Client: The target is a DUF4183 domain-containing protein from Paenibacillus, or possibly one domain of it. What sort of site does this 80-residue minibinder face?

Target sequence: MPIPLPIPVPIPPGPGARSVTVVLNGGPRYPFVTQAYRVPFRPGLTVAEALAFTGAVRFGPSGNIVSVGGVFVGGNQVPYALRLNGRTVPLSLLYAPLQPGDTVEIQLF

Starting binder: SEREHRALVELIKRVAEAKGVKLPEDVAELLAVLIERLGVSESSDRRARKYIRKMAKALGLDFDEVMEVYREAKRALRRQ

Folding the sequences together gives this model.
């Protein structure tokens, strides 16, 4: 279903504006995954929602990350780390609220 | 700061132990972030409930127990 018109084209956020950054980092093994995304901030936006906004992160029925950029992750598959503002965090932080200017990173290994 | 964050995580773990709640380390990390981002007042309990409920359901934890640890950790901070 196409997006109904007329939907105003959003003005990109200005410097220090209300956005968060999502970085998918494929490392040397998966360079085709590597991409940065700017995600519009809204109150209540969570880490998981920001990741989903990219269109490149897929979640399973229990809320776990199952693929990043088409690469299957977790379990016995490709290991990864979740980072919030450079700090590696546990997956419970998928449920954490974000703030404007936050950076969320998934690093594949 | 990272030092303040670590101290908050340790406070949460101590509160959980005092209440007999088995709280995984990663849950203590989330609760610390909620306190840091939503504040220490009782008014933030309402906003925190939705995040804690989703996490507790996903991890098979008792929502009421986790919520009580969250509230007591905030109460302890307010006493400082």
């Amino acid at each position: 279903m196409p997006i109904p018109l007329p939907i105003p084209v959003p003005i990109p956020p200005g410097p220090g504006a209300r956005s968060v950054t999502v970085v998918l980092n494929g490392g040397p093994r998966y360079p085709f995954v590597t991409q940065a995304y700017r995600v519009p901030f809204r109150p209540g936006l969570t880490v998981a929602e920001a990741l989903a906004f990219t269109g490149a992160v897929r979640f399973g029925p229990s809320g776990n990350i199952v693929s990043v950029g088409g690469v299957f992750v977790g379990g016995n598959q490709v290991p990864y780390a979740l980072r919030l503002n450079g700090r590696t965090v546990p997956l419970s932080l998928l449920y954490a609220p974000l703030q404007p200017g936050d950076t969320v990173e998934i690093q594949l290994f | 700061s990272e030092r303040e964050h670590r101290a908050l995580v340790e406070l949460i773990k101590r509160v959980a132990e005092a209440k007999g709640v088995k709280l995984p380390e990663d849950v203590a990390e989330l609760l610390a972030v909620l306190i840091e981002r939503l504040g220490v007042s009782e008014s933030s309990d309402r906003r925190a409930r939705k995040y804690i409920r989703k996490m507790a359901k996903a991890l098979g934890l008792d929502f009421d127990e986790v919520m009580e640890v969250y509230r007591e950790a905030k109460r302890a901070l307010r006493r400082q």

Consultant: The site is mostly loops, with a short helical stretch. All structures and outcomes here are computed, not measured, so real binding may differ.

The binder's second helix lies across target P90, L93, A96 and P97, and its third covers target Y95. Binder E2 and E29 form salt bridges with target R87, and binder R37 forms one with target D102. Each mutant is compared with the parent, meaning the best design so far.

Client: How would E to Q at position 29 change the interaction with the target?

Consultant: It is predicted to weaken it. Q29, on the second helix, still rests against target P90, but a neutral amide cannot keep the salt bridge to R87. It probably gives up that attraction with little in return.

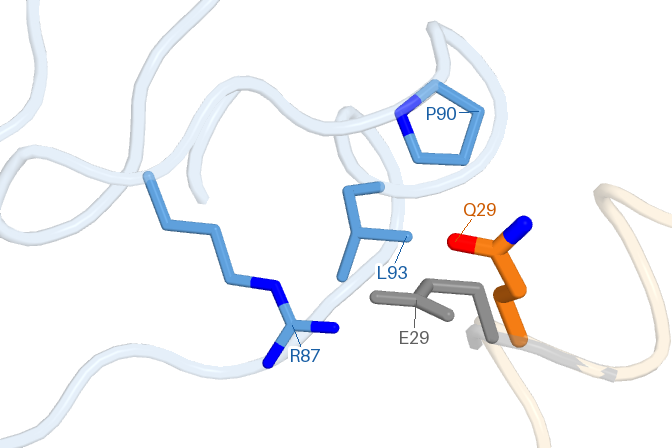
E to Q at position 29, with the old side chain gray, the new one orange, and target R87, P90 and L93 blue. Here and below, any dashes link polar atoms that lie close in one sampled model; the text goes by what most predictions agree on, which may be fewer bonds.

Client: Up, down, or flat: binding after H to W at position 5?

Consultant: Far down, in the prediction. H5, on the first helix, lies against target R87 and hydrogen-bonds to it. The mutant has no reliable bound pose, so its contacts are unknown, though the larger ring may simply not fit.

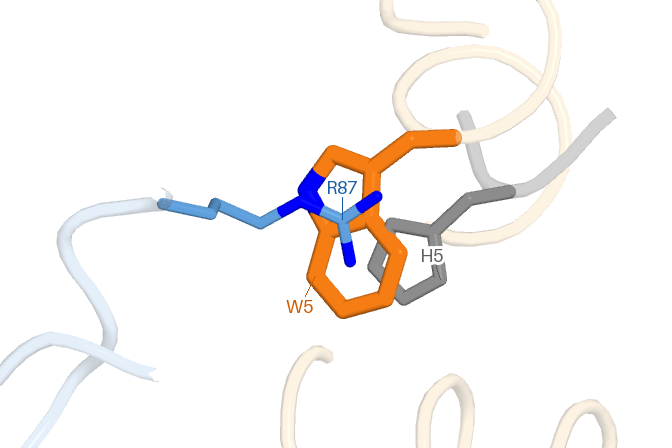
H to W at position 5, with target R87.

Client: Any binding penalty from H to Y at position 5?

Consultant: Yes, a large predicted penalty. Y5 still touches target R87 but lacks the hydrogen bond. Together with tryptophan, this suggests that a bigger aromatic ring is a poor substitute for compact, polar histidine.

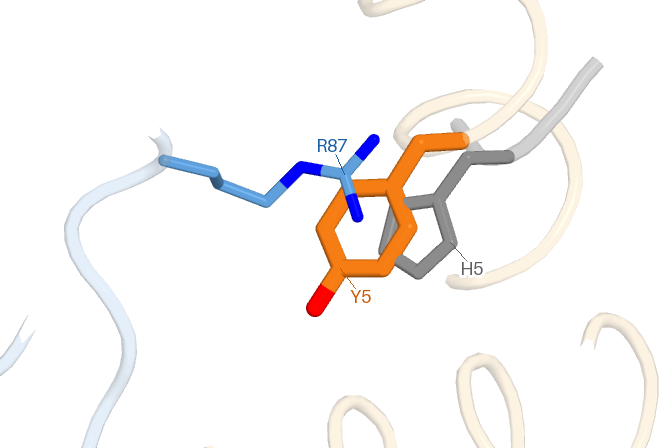
H to Y at position 5, beside target R87.

Client: What happens to binding if we go with E to R at position 29 and L to F at position 34?

Consultant: Predicted binding gets much weaker, and the binder cannot be placed with confidence. Arginine would put a positive charge near target R87, while phenylalanine adds bulk where L34, also on the second helix, meets target P97. Either could hurt, and this mutant cannot separate them.

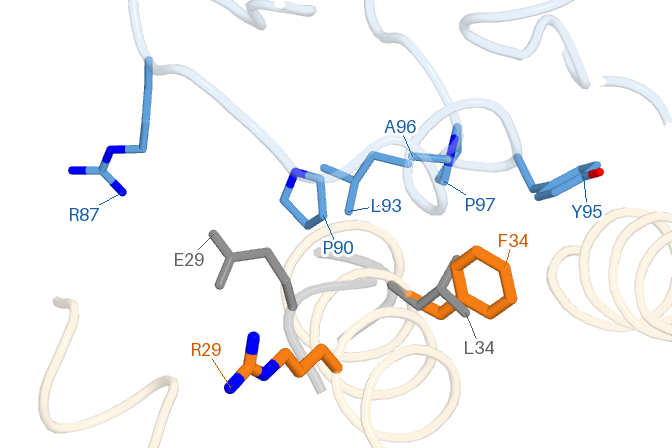
E to R at position 29 and L to F at position 34, with target residues including R87, P90 and P97.

Client: Does E to I at position 29, with Y to M at position 51, weaken binding?

Consultant: No, the pair is predicted to strengthen it, and this mutant becomes the parent. I29 loses the salt bridge but stays against target P90. M51, on the third helix, keeps tyrosine's contacts with target T46 and P97.

Elsewhere, binder L38 now reaches P97, and binder R6 no longer sits near the like charge of R87, though H5 stops packing against target R87 and D26 against target S92. A better nonpolar fit may outweigh the losses, but neither swap can take the credit alone.

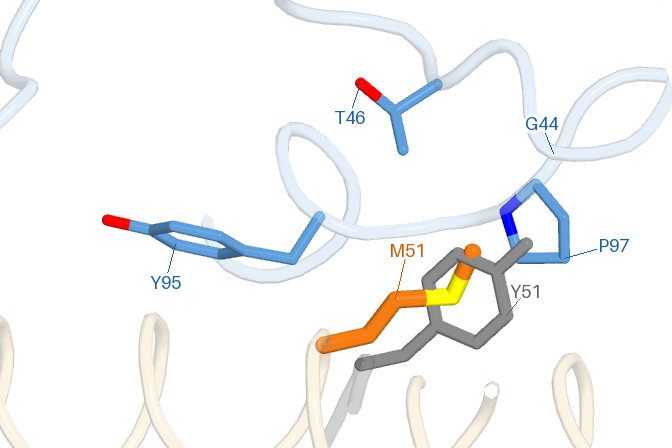
Y to M at position 51, with target G44, T46, Y95 and P97.

Client: How does R to Q at position 37 compare with this new parent?

Consultant: It is expected to underperform badly. R37, on the second helix, pairs with target D102, hydrogen-bonds to the backbone of P97, and lies along P97 and Q99. The mutant finds no dependable pose. Shorter, neutral glutamine presumably cannot do all those jobs.

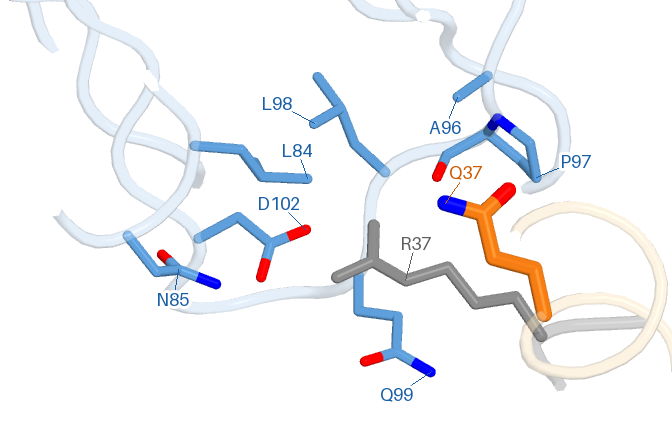
R to Q at position 37, overlaid on the parent's pose, with target residues including P97, Q99 and D102.

Client: How would R to M at position 37 change the interaction?

Consultant: It would weaken it greatly, by the prediction, again leaving the pose uncertain. Methionine is long and flexible but has neither arginine's charge nor its hydrogen-bond donors, so packing alone seems insufficient here.

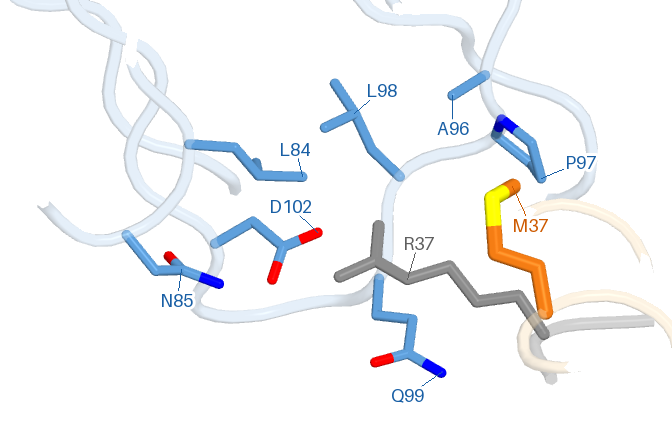
R to M at position 37, overlaid on the parent's pose, near target P97, Q99 and D102.

Client: Is binding up, down, or flat after L to F at position 34 alone?

Consultant: Sharply down, as modelled. F34 touches target P97 just as leucine does, and binder D26 and L30 even gain contact with target S92. The contacts don't explain the drop, though the rigid ring may fit less well against the proline.

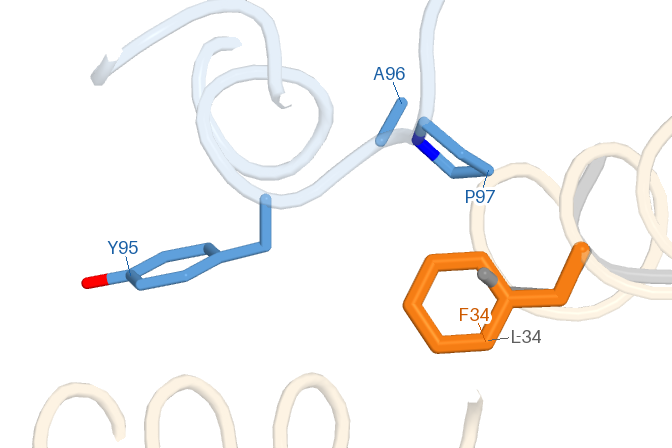
L to F at position 34, with target Y95, A96 and P97.

Client: Any penalty from L to I at position 38 with R to K at position 47?

Consultant: Yes, a heavy one is predicted. I38, on the second helix, still meets target P97. On the third helix, R47 only grazes target P43 and G44, and K47 makes no lasting contact. These small changes hardly account for the loss, but even conservative swaps alter branching and reach.

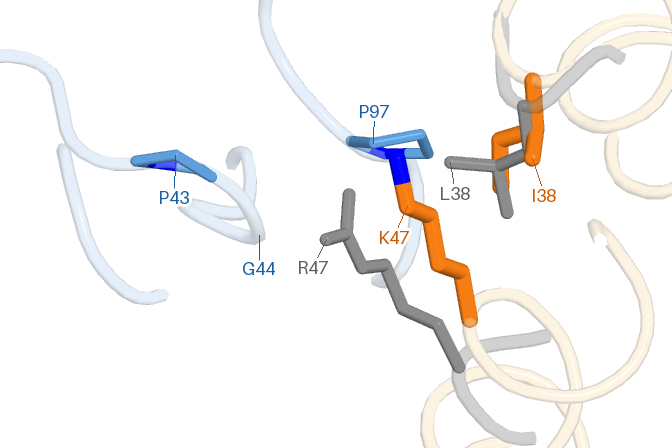
L to I at position 38 and R to K at position 47, with target P43, G44 and P97.

Client: What happens if we go with L to Y at position 61?

Consultant: Predicted binding improves, and Y61 joins I29 and M51 in the parent. Neither residue at this loop position holds a contact with the target. Elsewhere, binder D26 and M55 gain packing against target S92, and A58 against target Y95, while L30 loses its contact with Y95. The benefit is probably indirect, perhaps through how the helices settle.

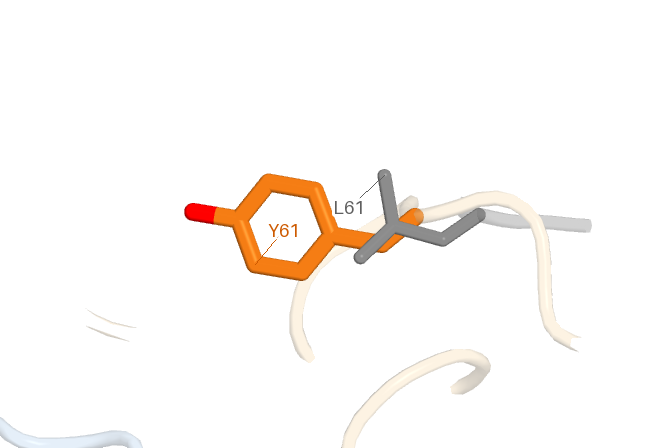
L to Y at position 61, with no target residue close enough to show.

Client: Does E to K at position 2, with D to S at position 26, weaken binding?

Consultant: Yes, it is expected to. On the first helix, K2 loses the salt bridge to target R87 and finds no stable partner. On the second, S26 keeps the contact with target P90 and the backbone hydrogen bond to S92, but both it and binder M55 lose packing against S92. Charge reversal is a plausible cause, though it isn't isolated.

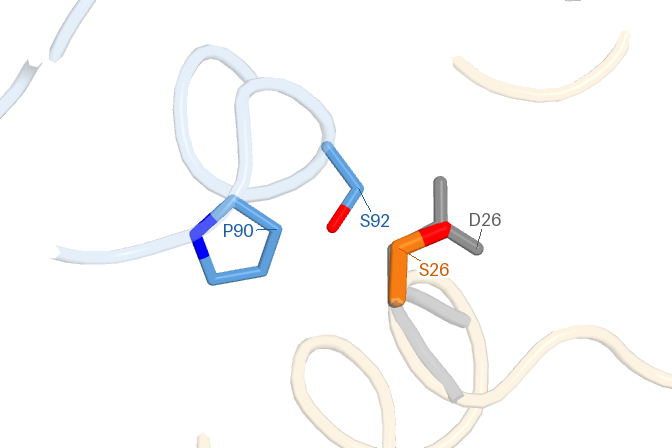
D to S at position 26, with target P90 and S92.

Client: Evaluate D to Q at position 26 against the parent.

Consultant: It is predicted to roughly match the parent, which keeps D26. Q26 preserves the contacts with target P90 and S92 and adds a hydrogen bond to the backbone of S92. The negative charge seems dispensable, and the extra bond may merely replace one with water.

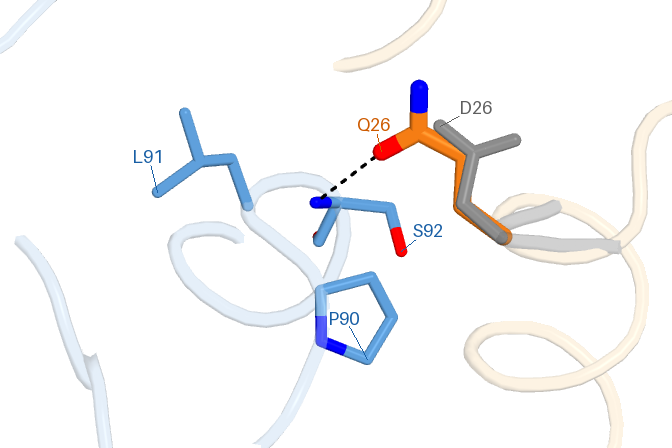
D to Q at position 26, with target P90, L91 and S92.

Client: How would I to T at position 29 change the interaction?

Consultant: The modelled interaction weakens. Both residues touch target P90 and L93 in this background, and binder L30 regains contact with target Y95. Threonine is branched like isoleucine but smaller and more polar, so it probably covers this nonpolar patch less well.

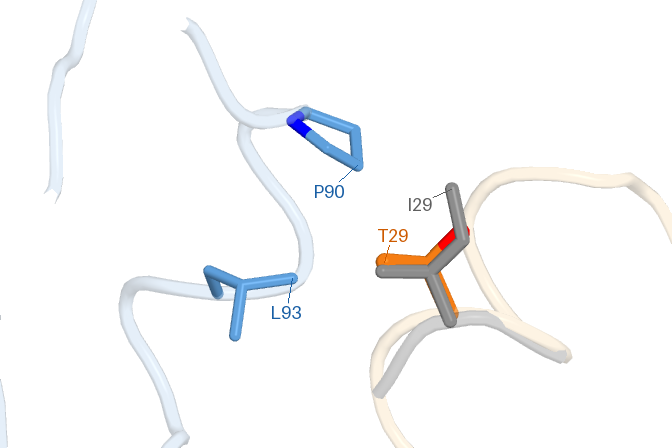
I to T at position 29, with target P90 and L93.

Client: Up, down, or flat after D to S at position 26 and L to A at position 38?

Consultant: Predicted binding is far down, with no trustworthy pose. Alanine is likely too short to reach target P97 as L38 does, and serine may offer target S92 less surface. Neither swap appears alone, so their shares are unclear.

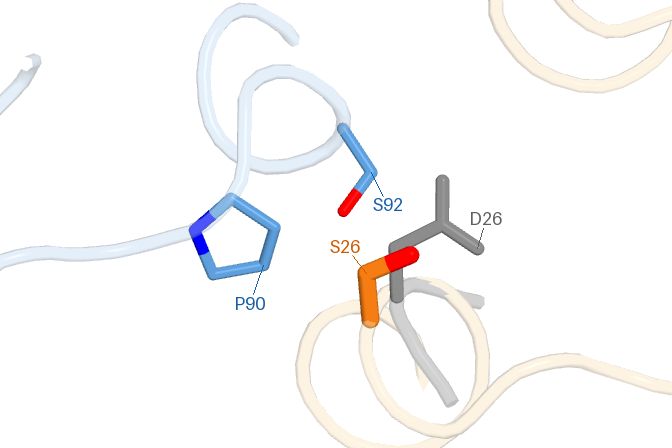
D to S at position 26, overlaid on the parent's pose, with target P90 and S92.

Client: Any binding penalty from D to I at position 26 with L to I at position 30?

Consultant: Yes, a large computed penalty, and the binder's placement becomes uncertain. In the parent, D26 meets target P90 and S92, while L30, a helical turn along, meets L93 and A96. Isoleucine branches next to the backbone, which could disturb the fit at either position.

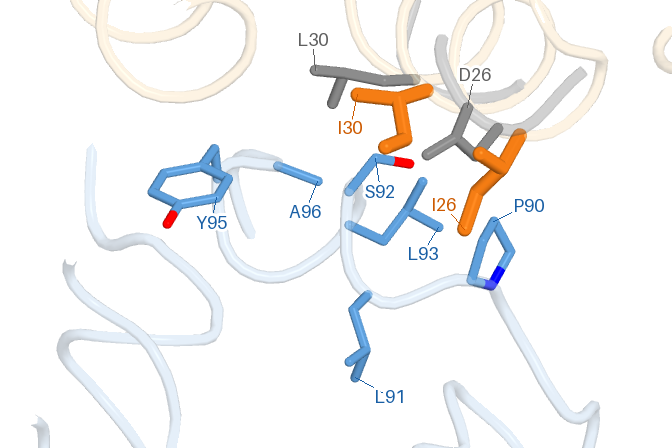
D to I at position 26 and L to I at position 30, overlaid on the parent's pose, near target P90, S92, L93 and A96.

Client: What happens to binding with M to L at position 55?

Consultant: It is predicted to get much weaker. M55, on the third helix, lies against target S92 and Y95, and the mutant yields no convincing complex. Both side chains are hydrophobic, so methionine's slender, flexible shape is probably what matters.

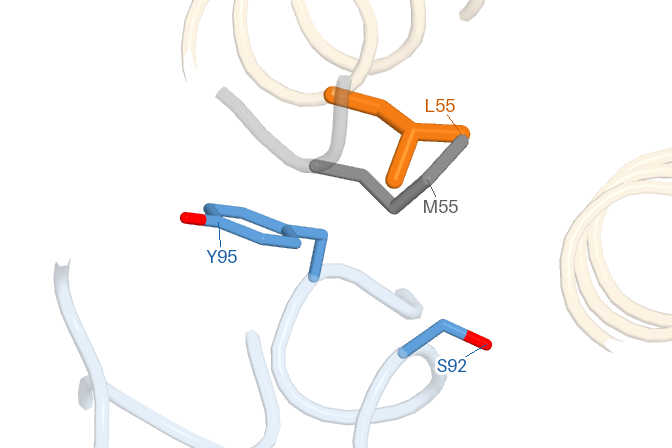
M to L at position 55, with target S92 and Y95.

Client: Does E to Y at position 2 weaken binding?

Consultant: No, predicted binding looks unaffected, and the parent keeps E2. Tyrosine trades the salt bridge for packing against target R87. Aromatic rings can interact favorably with arginine, which may make up the difference.

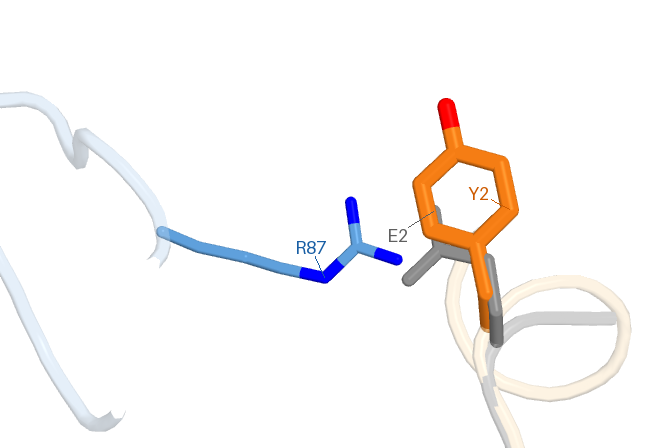
E to Y at position 2, with target R87.

Client: Evaluate L to K at position 38, with R to V at position 47, against the parent.

Consultant: It is expected to fall far short. K38 still touches target P97, but V47 loses the contact R47 makes with target G44. Binder M55 also leaves target S92, while H5 regains packing against R87. Placing a charge beside the nonpolar proline may be costly, though either swap could be responsible.

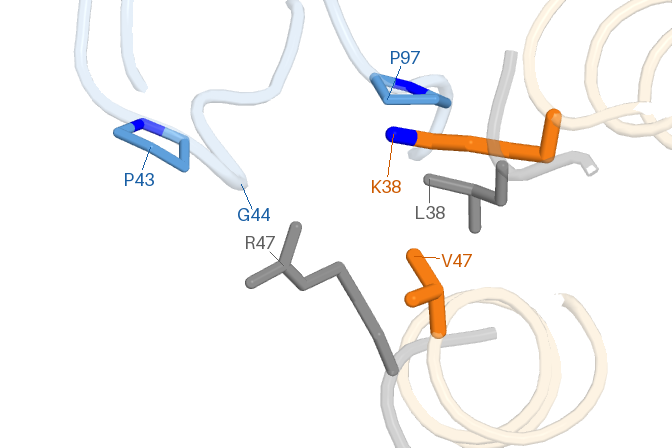
L to K at position 38 and R to V at position 47, with target P43, G44 and P97.

Client: Which design comes out best overall?

Consultant: The one carrying E to I at position 29, Y to M at position 51 and L to Y at position 61. It is predicted to bind far better than the start, and its interface is modelled with confidence.

Its sequence: SEREHRALVELIKRVAEAKGVKLPEDVAILLAVLIERLGVSESSDRRARKMIRKMAKALGYDFDEVMEVYREAKRALRRQ

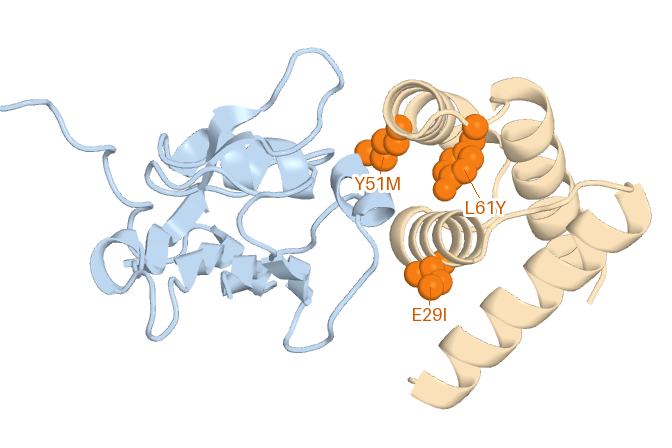
The whole final complex, with the target pale blue, the binder pale orange, and side chains that differ from the start as orange spheres.

Client: So what does this target want from a binder?

Consultant: The predictions favor a closely fitted nonpolar face flanked by polar contacts. On the binder, that means arginine at 37 for target D102 and the P97 backbone, leucine at 34 against P97, and methionine at 55 against S92 and Y95. Isoleucine at 29 suits target P90 and L93 better than threonine, although its gain over glutamate comes paired with M51. Binder Y61 appears to help from outside the interface. Keeping binder L30, L38 and R47 looks prudent, on evidence from double swaps only.

There is some freedom at the edge: glutamate or tyrosine at 2 serves for target R87, and aspartate or glutamine at 26 for S92. The predictions disfavor large aromatics at 5 and 34, neutral replacements at 37 and leucine at 55, and, less certainly, positive charges facing target R87. Across the nonpolar face, they favor matching side-chain shape over simply adding hydrophobic bulk.